Antibody Fv variants against the transcriptional antiterminator Rof

Target, Rof from Paraglaciecola: MKCAEQDYIEIACLYKMPIILTLRHGDNVKGVAKDTVYDKHKRECIVLESSTGELSVALTLIQSMQAQEANPHFSLIHFSQ

Starting Fv, numbered sequentially along each chain: VH: EVQLVQSGAEVKKPGSSVKVSCKASGYTFTNHILHWVRQAPGQGLEWIGEIKPKDGTTNYNQKFKDRATLTVDKSTSTAYMELSSLRSEDTAVYYCARFSLDADSLILKMIWGQGTLVTVSS VL: DIQMTQSPSSVSASVGDRVTITCKASQGIDGELAWYQQKPGKSPKLLIYAAVSIQSGVPSRFSDSGSGTDFTLTISSLQPEDFATYFCQQFYKNTGTFGGGTKVEIK

Predicted complex (target, then binder):
Amino acid sequence: MKCAEQDYIEIACLYKMPIILTLRHGDNVKGVAKDTVYDKHKRECIVLESSTGELSVALTLIQSMQAQEANPHFSLIHFSQ
Amino acid sequence: EVQLVQSGAEVKKPGSSVKVSCKASGYTFTNHILHWVRQAPGQGLEWIGEIKPKDGTTNYNQKFKDRATLTVDKSTSTAYMELSSLRSEDTAVYYCARFSLDADSLILKMIWGQGTLVTVSS
Amino acid sequence: DIQMTQSPSSVSASVGDRVTITCKASQGIDGELAWYQQKPGKSPKLLIYAAVSIQSGVPSRFSDSGSGTDFTLTISSLQPEDFATYFCQQFYKNTGTFGGGTKVEIK
Repeated sequence: MKCAEQDYIEIACLYKMPIILTLRHGDNVKGVAKDTVYDKHKRECIVLESSTGELSVALTLIQSMQAQEANPHFSLIHFSQ
Repeated sequence: EVQLVQSGAEVKKPGSSVKVSCKASGYTFTNHILHWVRQAPGQGLEWIGEIKPKDGTTNYNQKFKDRATLTVDKSTSTAYMELSSLRSEDTAVYYCARFSLDADSLILKMIWGQGTLVTVSS
Repeated sequence: DIQMTQSPSSVSASVGDRVTITCKASQGIDGELAWYQQKPGKSPKLLIYAAVSIQSGVPSRFSDSGSGTDFTLTISSLQPEDFATYFCQQFYKNTGTFGGGTKVEIK
């Protein structure tokens, strides 16, 4: 993940944005961006608040991030790798 | 409901080829990577490879690279695994599979086809 | 290709025992590893997918640990339904090789 792409993850968390993540295997995860954390395997993860609770997704698993609402920072970000 | 339905059992002679089909339904076929895995009787799992249906990109286990060919037909939402130059040790159940995340429960699981028994006998 | 060396190949254990299974990758895999359970005559069931900390419907007695090349699945208190064969799989950079499996048998 490039530094500029990482910055969008941080922006989404900072503004508590509702987002849709498309994972590398093709499934979508929807929620409000909350924070980044490191998991027990030392991977950086984004934490989402969803209707079923809180989840973490490793940043390397994310293919794209879509804003659910219009904002001045981004609409859709495709992540390299 | 996501489903992967495979072609029926086959009996083959050594030196021939087999082509197993995997018809997908219940999701947008081009959005998900499909994996092929086999399991010989009483043995462990072997990953054969994966295919991205959107553009046909493949990655193979090096063990199978010279004999296996993964393809898709997007118009029928069907994936194919062809294995050539069959030997007796290729006798196995062949599976297609994909990861599946349920968005409501956030449970991640693997969806498997029912398996296709390929028997290679002289 | 990335080789996954799984040990032990089998273990005899009693209900209530702590069971530890290890997988070693031939190179670093950035924590991109999954664990599967397989019962005779059934397709494998995904237990743990390290890239996502999501509830998988799997009991809390199953946990994993490790980083770099060395990974461990632990069953903290073995139950009757846990007698099965367990596999690791790496999925680093869209590859997907399996370990050789560990059969957990009743003593």

All structures and binding outcomes here are predicted by computation, and none is measured.

1. Heavy Leu101→Phe / heavy Leu106→Ile / light Tyr49→Phe is disfavored by the calculation relative to the starting design, which remains the current lead. In the lead, the two CDR-H3 leucines rest against target Asp27 and Leu55, respectively, and the framework tyrosine meets target Leu61. The candidate has no reliable bound model, even though each mutation is fairly conservative.

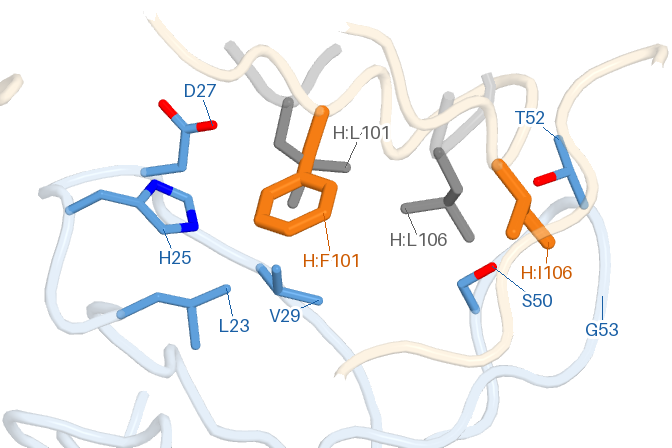
Heavy Leu101→Phe / Leu106→Ile with target Asp27, Val29 and Thr52, showing old side chains in gray, new ones in orange and target residues in blue. In every panel, a dashed line is a polar contact in that particular model; the description keeps to bonds found in a majority of the models.

2. Light Ala50→Glu / Ser53→Asp is disfavored. In the current lead's CDR-L2, Ala50 grazes target Asp39, His41 and Arg43, while Ser53 shares a backbone hydrogen bond with target Ser56. Added negative charge near target Asp39 may be unwelcome, but the candidate's placement is too uncertain to tell.

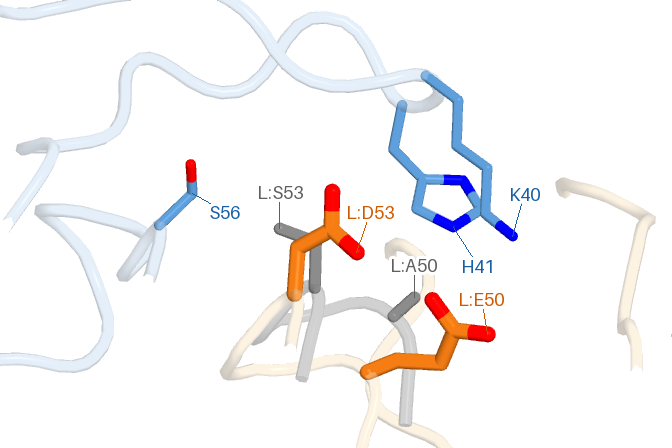
Light Ala50→Glu / Ser53→Asp with target Lys40, His41 and Ser56.

3. Heavy Leu101→Asp / light Glu32→Gly / light Ala51→Tyr is disfavored by the calculation. Glycine removes the CDR-L1 side chain that forms salt bridges with target Arg24 and Arg43. Aspartate puts an acid where leucine touches target Asp27, and tyrosine adds bulk beside target Leu61. Any of these could hurt, and no dependable complex emerges to separate them.

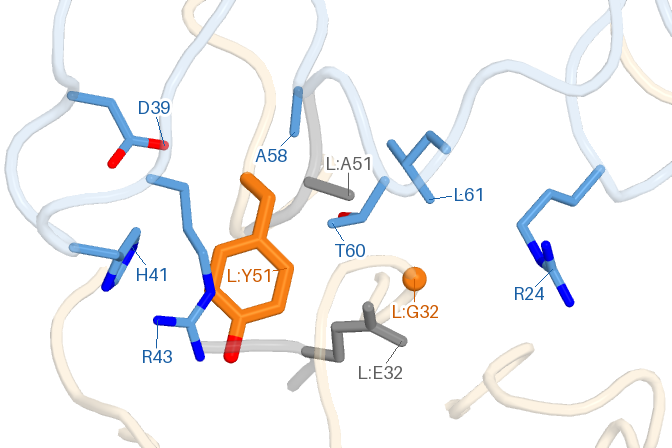
Light Ala51→Tyr / Glu32→Gly with target Arg24, Arg43, Ala58 and Leu61.

4. Heavy Leu106→Val / light Val52→Thr is also disfavored. The first mutation shortens a side chain lying against target Leu55, and the second adds a hydroxyl in CDR-L2, near target Ser56 and Leu61. Reduced hydrophobic contact is a plausible cause, although the new binding geometry is unresolved.

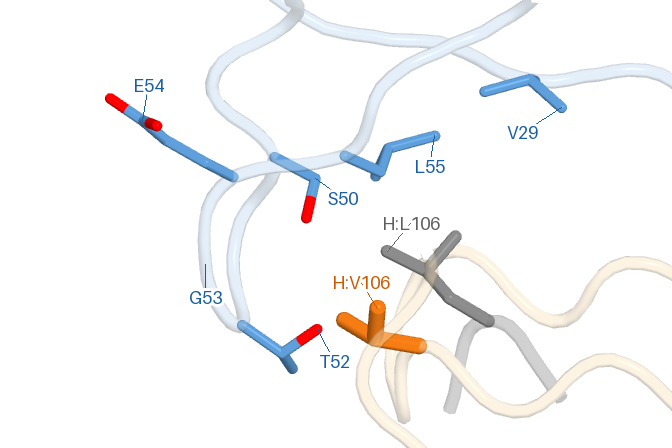
Heavy Leu106→Val with target Val29, Thr52, Gly53 and Leu55.

5. Heavy Leu108→His / light Ser53→Thr / light Lys93→Glu is disfavored against the current lead. Heavy Leu108 in CDR-H3 and light Lys93 in CDR-L3 only brush target His25 and Arg24, respectively. Threonine adds a branch where the light backbone pairs with target Ser56. The candidate cannot be placed with confidence, and the old contacts do not explain the result.

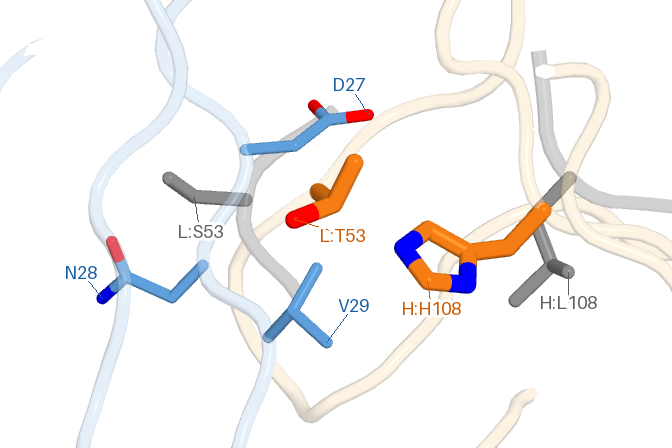
Light Ser53→Thr / heavy Leu108→His with target Asp27, Asn28 and Val29, the previous binder superimposed on the new pose.

6. Heavy Phe99→Asp / light Ala51→Ile / light Ile54→Leu is disfavored by the calculation. CDR-H3 loses the aromatic ring that lies against target His25. In CDR-L2, a branched residue enters where the backbone bonds to target Ala58, and the side chain touching target Leu55 changes shape. Without a trustworthy pose, poorer packing is only a possible explanation.

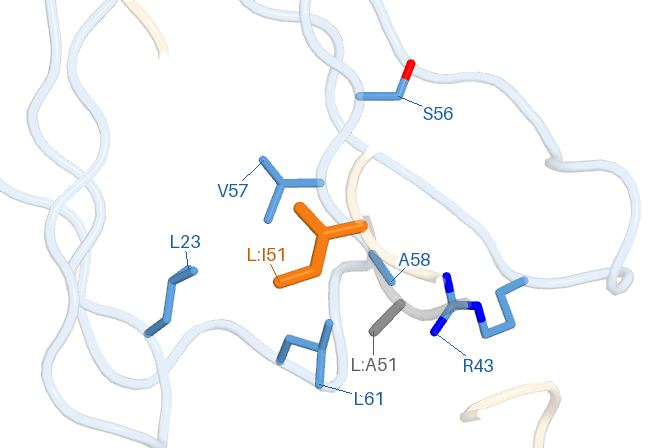
Light Ala51→Ile with target Arg43, Ala58 and Leu61.

7. Heavy Ala103→Ser / light Tyr49→Leu is disfavored, leaving the starting design as the current lead. Heavy Ala103, in CDR-H3, scarcely reaches target Asn28, whereas light Tyr49 presses against target Leu61. Losing the ring may therefore matter more, but the candidate gives no reliable structure to check.

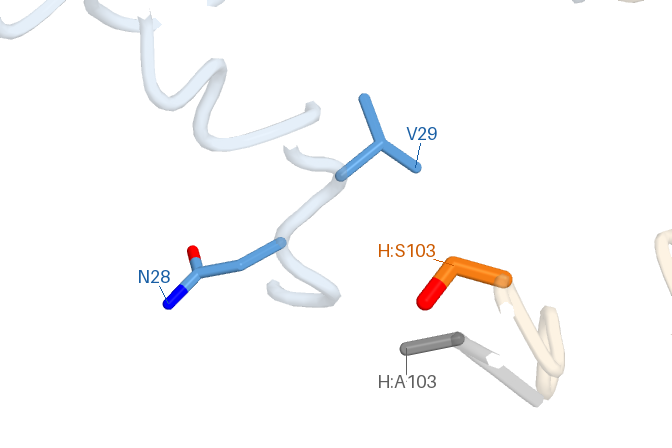
Heavy Ala103→Ser with target Asn28 and Val29.

8. Light Glu32→Asp / Ala51→Met is strongly favored by the calculation and becomes the current lead. Light Met51 keeps the backbone bond to target Ala58 and extends its packing from target Leu61 to Arg43, Ala58 and Thr60. The shorter light Asp32 retains the salt bridge to target Arg24 but gives up Arg43 and Thr60. Elsewhere, heavy Leu106 gains contact with target Gly53, and light Phe91 with target His25. Flexible methionine seems to fill space that alanine leaves open, perhaps helped by the shorter acid, though neither mutation is tested alone.

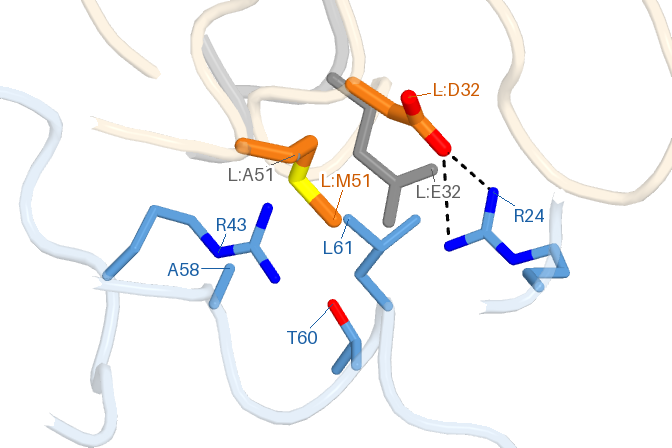
Light Ala51→Met / Glu32→Asp with target Arg24, Arg43, Ala58, Thr60 and Leu61.

9. Heavy Arg98→Gly / Leu101→Asp / Ala103→Gln is strongly disfavored. The current lead holds target Asp27 through a salt bridge from heavy Arg98, plus packing and a backbone hydrogen bond from heavy Leu101. Heavy Ala103 makes only marginal contact. Removing the positive charge and adding a negative one probably makes CDR-H3 a poor match for that aspartate, though no credible complex is predicted.

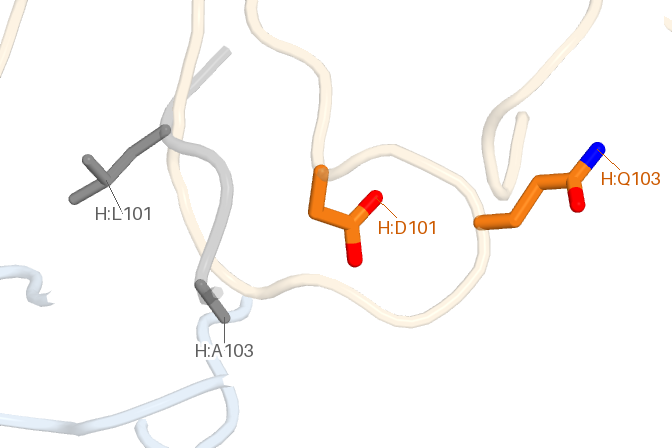
Heavy Leu101→Asp / Ala103→Gln, with the previous binder superimposed on the new pose.

10. Heavy Ala103→Asn / light Val52→Ile is favored, and both mutations pass into the current lead. Heavy Asn103 hydrogen-bonds to the backbone of target Asn28 and Lys30 and leans on Val29, along a strand that alanine hardly reaches. The larger light Ile52 turns a glancing contact with target Leu61 into hydrophobic packing. Either or both could account for the gain.

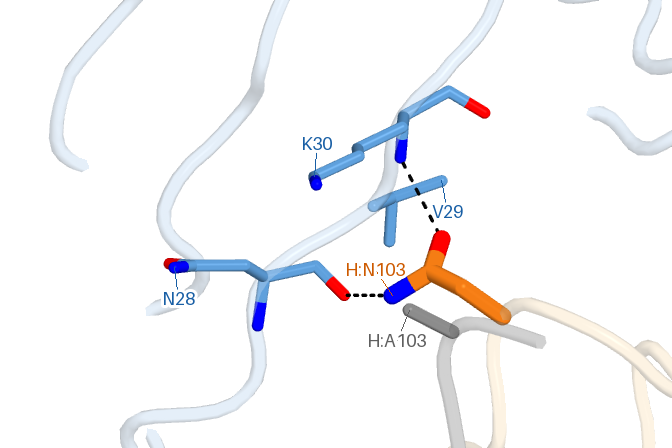
Heavy Ala103→Asn with target Asn28, Val29 and Lys30.

11. Heavy Ser100→Tyr / light Tyr49→Val is strongly disfavored by the calculation. Light Tyr49 touches both target His25 and Leu61 in the current lead, a span valine is unlikely to cover. Heavy Ser100 just reaches target Asp27, and a large ring there might crowd CDR-H3. Both readings are tentative because the candidate's pose is uncertain.

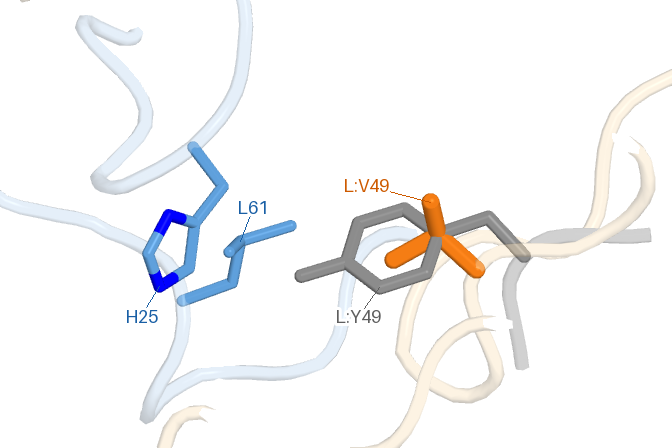
Light Tyr49→Val with target His25 and Leu61.

12. Light Gly31→Asn / Ser53→Asp is strongly disfavored. In CDR-L1, glycine's backbone bond to target Arg43 gives way to a hydrogen bond and packing between asparagine and target His41. Light Asp53 preserves the backbone pairing with target Ser56. Heavy His32 gains a bond to target Asp27, while heavy Leu106 loses target Thr52. These exchanges do not clearly explain so large a penalty.

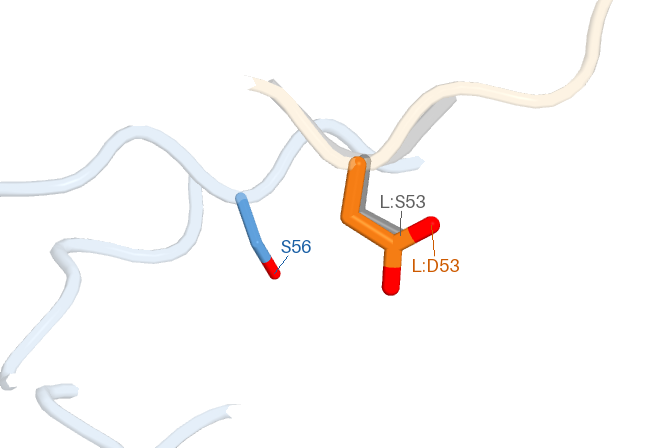
Light Ser53→Asp with target Ser56.

13. Heavy Phe99→Pro / light Met51→Leu is strongly disfavored as well. Proline still touches target His25, and leucine keeps target Ala58 and Leu61 but misses Thr60. Light Asp32 switches its salt bridge from target Arg24 to Arg43, and light Ala50 loses its packing with target His41. Leucine's shorter reach or proline's constraint on CDR-H3 may be responsible.

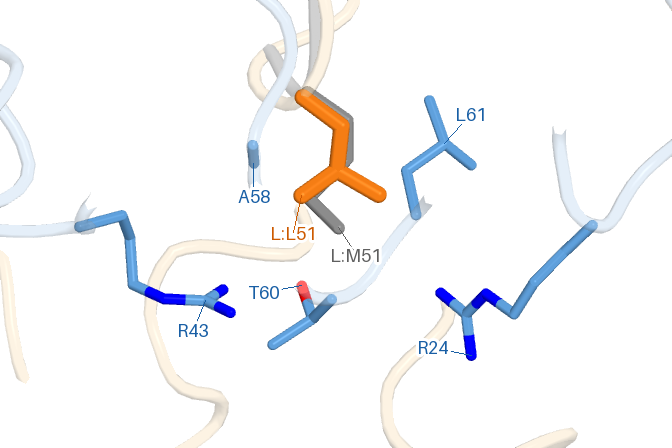
Light Met51→Leu with target Arg43, Ala58, Thr60 and Leu61.

14. Heavy Ser100→Asp / heavy Asp104→Glu / light Met51→Gly is strongly disfavored by the calculation. Heavy Asp100 brings a like charge close to target Asp27, while heavy Glu104 keeps the backbone bond to target Thr52. Light Gly51 still bonds to target Ala58 but loses all of methionine's packing. Light Gly31 and Ala50 also lose contacts with target Arg43 and His41, respectively. Repulsion and lost packing appear to outweigh new links from heavy His32 to target Asp27 and from light Asp32 to target Arg43.

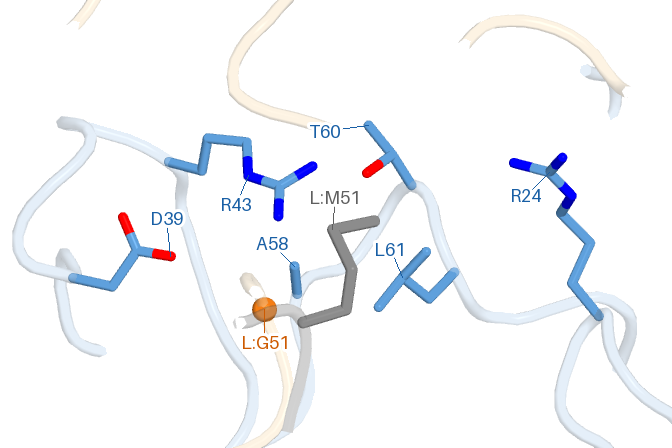
Light Met51→Gly with target Arg43, Ala58, Thr60 and Leu61.

15. Heavy Asn31→Tyr / light Met51→His is strongly disfavored. Heavy Asn31, in CDR-H1, only skims target His25 and Gly26, whereas light Met51 lies across target Ala58, Thr60 and Leu61. A rigid, polar imidazole may suit that surface poorly, but there is no dependable bound model and the tyrosine could contribute.

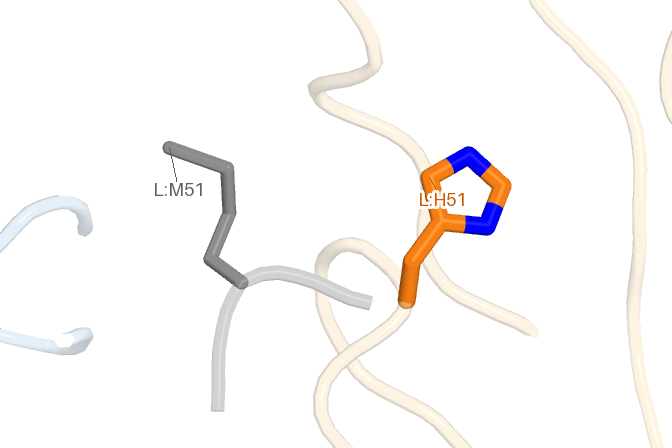
Light Met51→His, with the previous binder superimposed on the new pose.

16. Heavy Asn103→Ser / Leu106→Phe is about neutral in the calculation, so the current lead stands. Serine keeps the contacts with target Val29 and Lys30 but drops the bond to Asn28. Phenylalanine adds target Val29 and Glu54 to leucine's contacts with Thr52, Gly53 and Leu55, and light Ile52 picks up target Leu55. The broader packing brings no net predicted benefit in this pairing.

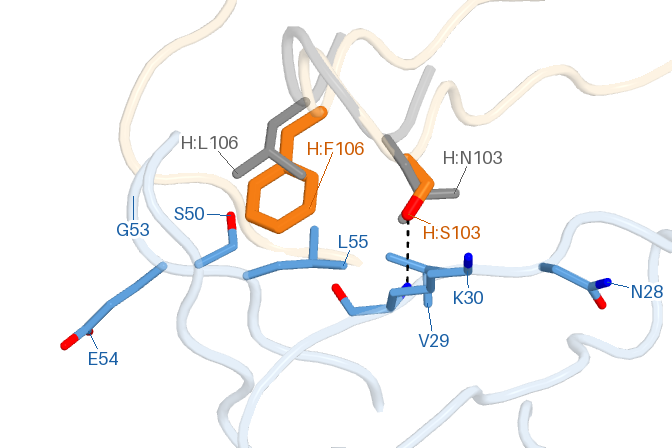
Heavy Leu106→Phe / Asn103→Ser with target Val29, Lys30, Gly53, Glu54 and Leu55.

17. Heavy Asn103→Ser / light Ile54→Val / light Gln55→Pro is favored by the calculation and becomes the current lead. Heavy Ser103 retains only the bond to the backbone of target Lys30, and light Val54 stays peripheral. Light Pro55 settles against target Gly53, whereas glutamine merely grazes target Glu54. Proline may also steady the end of CDR-L2, but its contribution is not isolated.

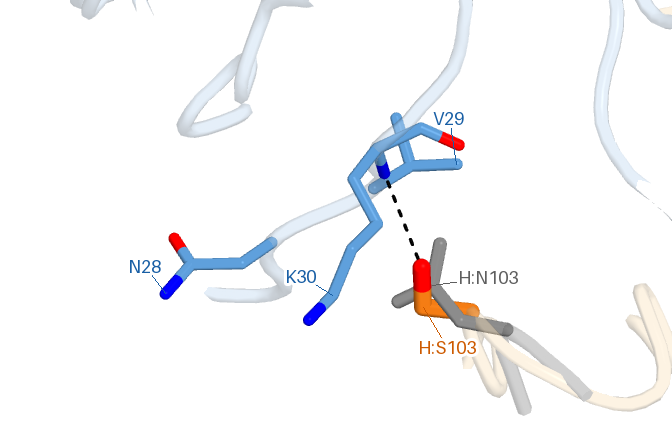
Heavy Asn103→Ser with target Asn28, Val29 and Lys30.

18. Heavy Leu101→His / Ser105→Tyr is strongly disfavored and is not carried forward. A polar ring replaces the leucine lying against target Asp27 and Val29, and a bulky one replaces a serine that hardly meets target Thr52. Either could disturb the fit of CDR-H3, though the candidate's placement is unreliable.

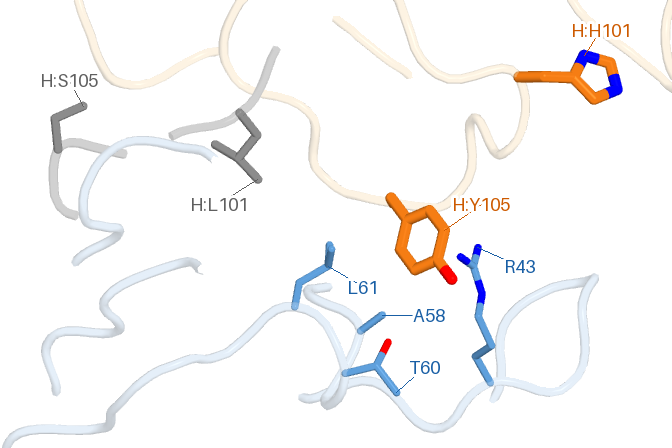
Heavy Leu101→His / Ser105→Tyr with target Arg43, Ala58, Thr60 and Leu61, the previous binder superimposed on the new pose.

Candidate 17 is the best overall. It is strongly favored over the starting design, and its interface is predicted with confidence. It carries heavy Ala103→Ser and light Glu32→Asp / Ala51→Met / Val52→Ile / Ile54→Val / Gln55→Pro.

Final Fv: VH: EVQLVQSGAEVKKPGSSVKVSCKASGYTFTNHILHWVRQAPGQGLEWIGEIKPKDGTTNYNQKFKDRATLTVDKSTSTAYMELSSLRSEDTAVYYCARFSLDSDSLILKMIWGQGTLVTVSS VL: DIQMTQSPSSVSASVGDRVTITCKASQGIDGDLAWYQQKPGKSPKLLIYAMISVPSGVPSRFSDSGSGTDFTLTISSLQPEDFATYFCQQFYKNTGTFGGGTKVEIK

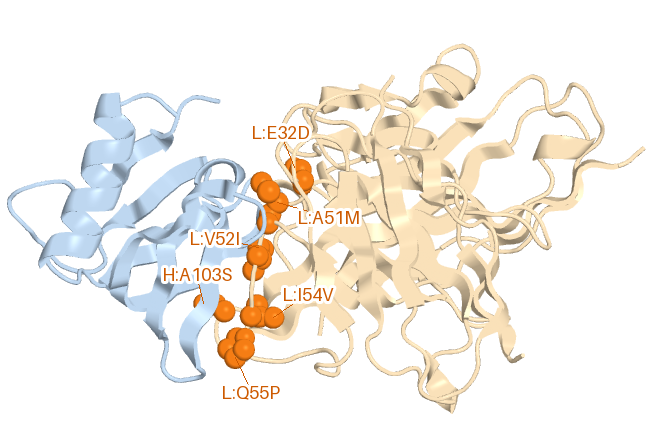
The final complex, with the target in pale blue, the binder in pale orange and side chains that differ from the start as orange spheres.

Against Rof, the predictions favor a CDR-L2 that pairs its backbone with target Ser56 and Ala58 while hydrophobic side chains gather around target Leu61. The preferred set is a long, flexible methionine at light 51, isoleucine at light 52 and the framework tyrosine at light 49, with light Pro55 against target Gly53. Acidic light Asp32 and Asp64 complement target Arg24 and Lys40, while the CDR-L1 backbone, including light Gly31, bonds to target Arg43.

On the heavy chain, the favored arrangement has positive Arg98 at target Asp27, aromatic Phe99 against target His25, and hydrophobic Leu101 over target Asp27 and Val29. A small hydrogen-bonding residue at heavy 103, serine or asparagine, reaches the backbone of target Lys30. Heavy 106 covers target Thr52, Gly53 and Leu55 with leucine, and phenylalanine appears tolerated.

The predictions argue against acids at heavy 99 to 101, near target His25 and Asp27, and against replacing heavy Leu101 or light Tyr49, Met51 or Ser53 with the alternatives tried, even similar ones. Because every candidate combines mutations, these preferences for single positions remain inferences.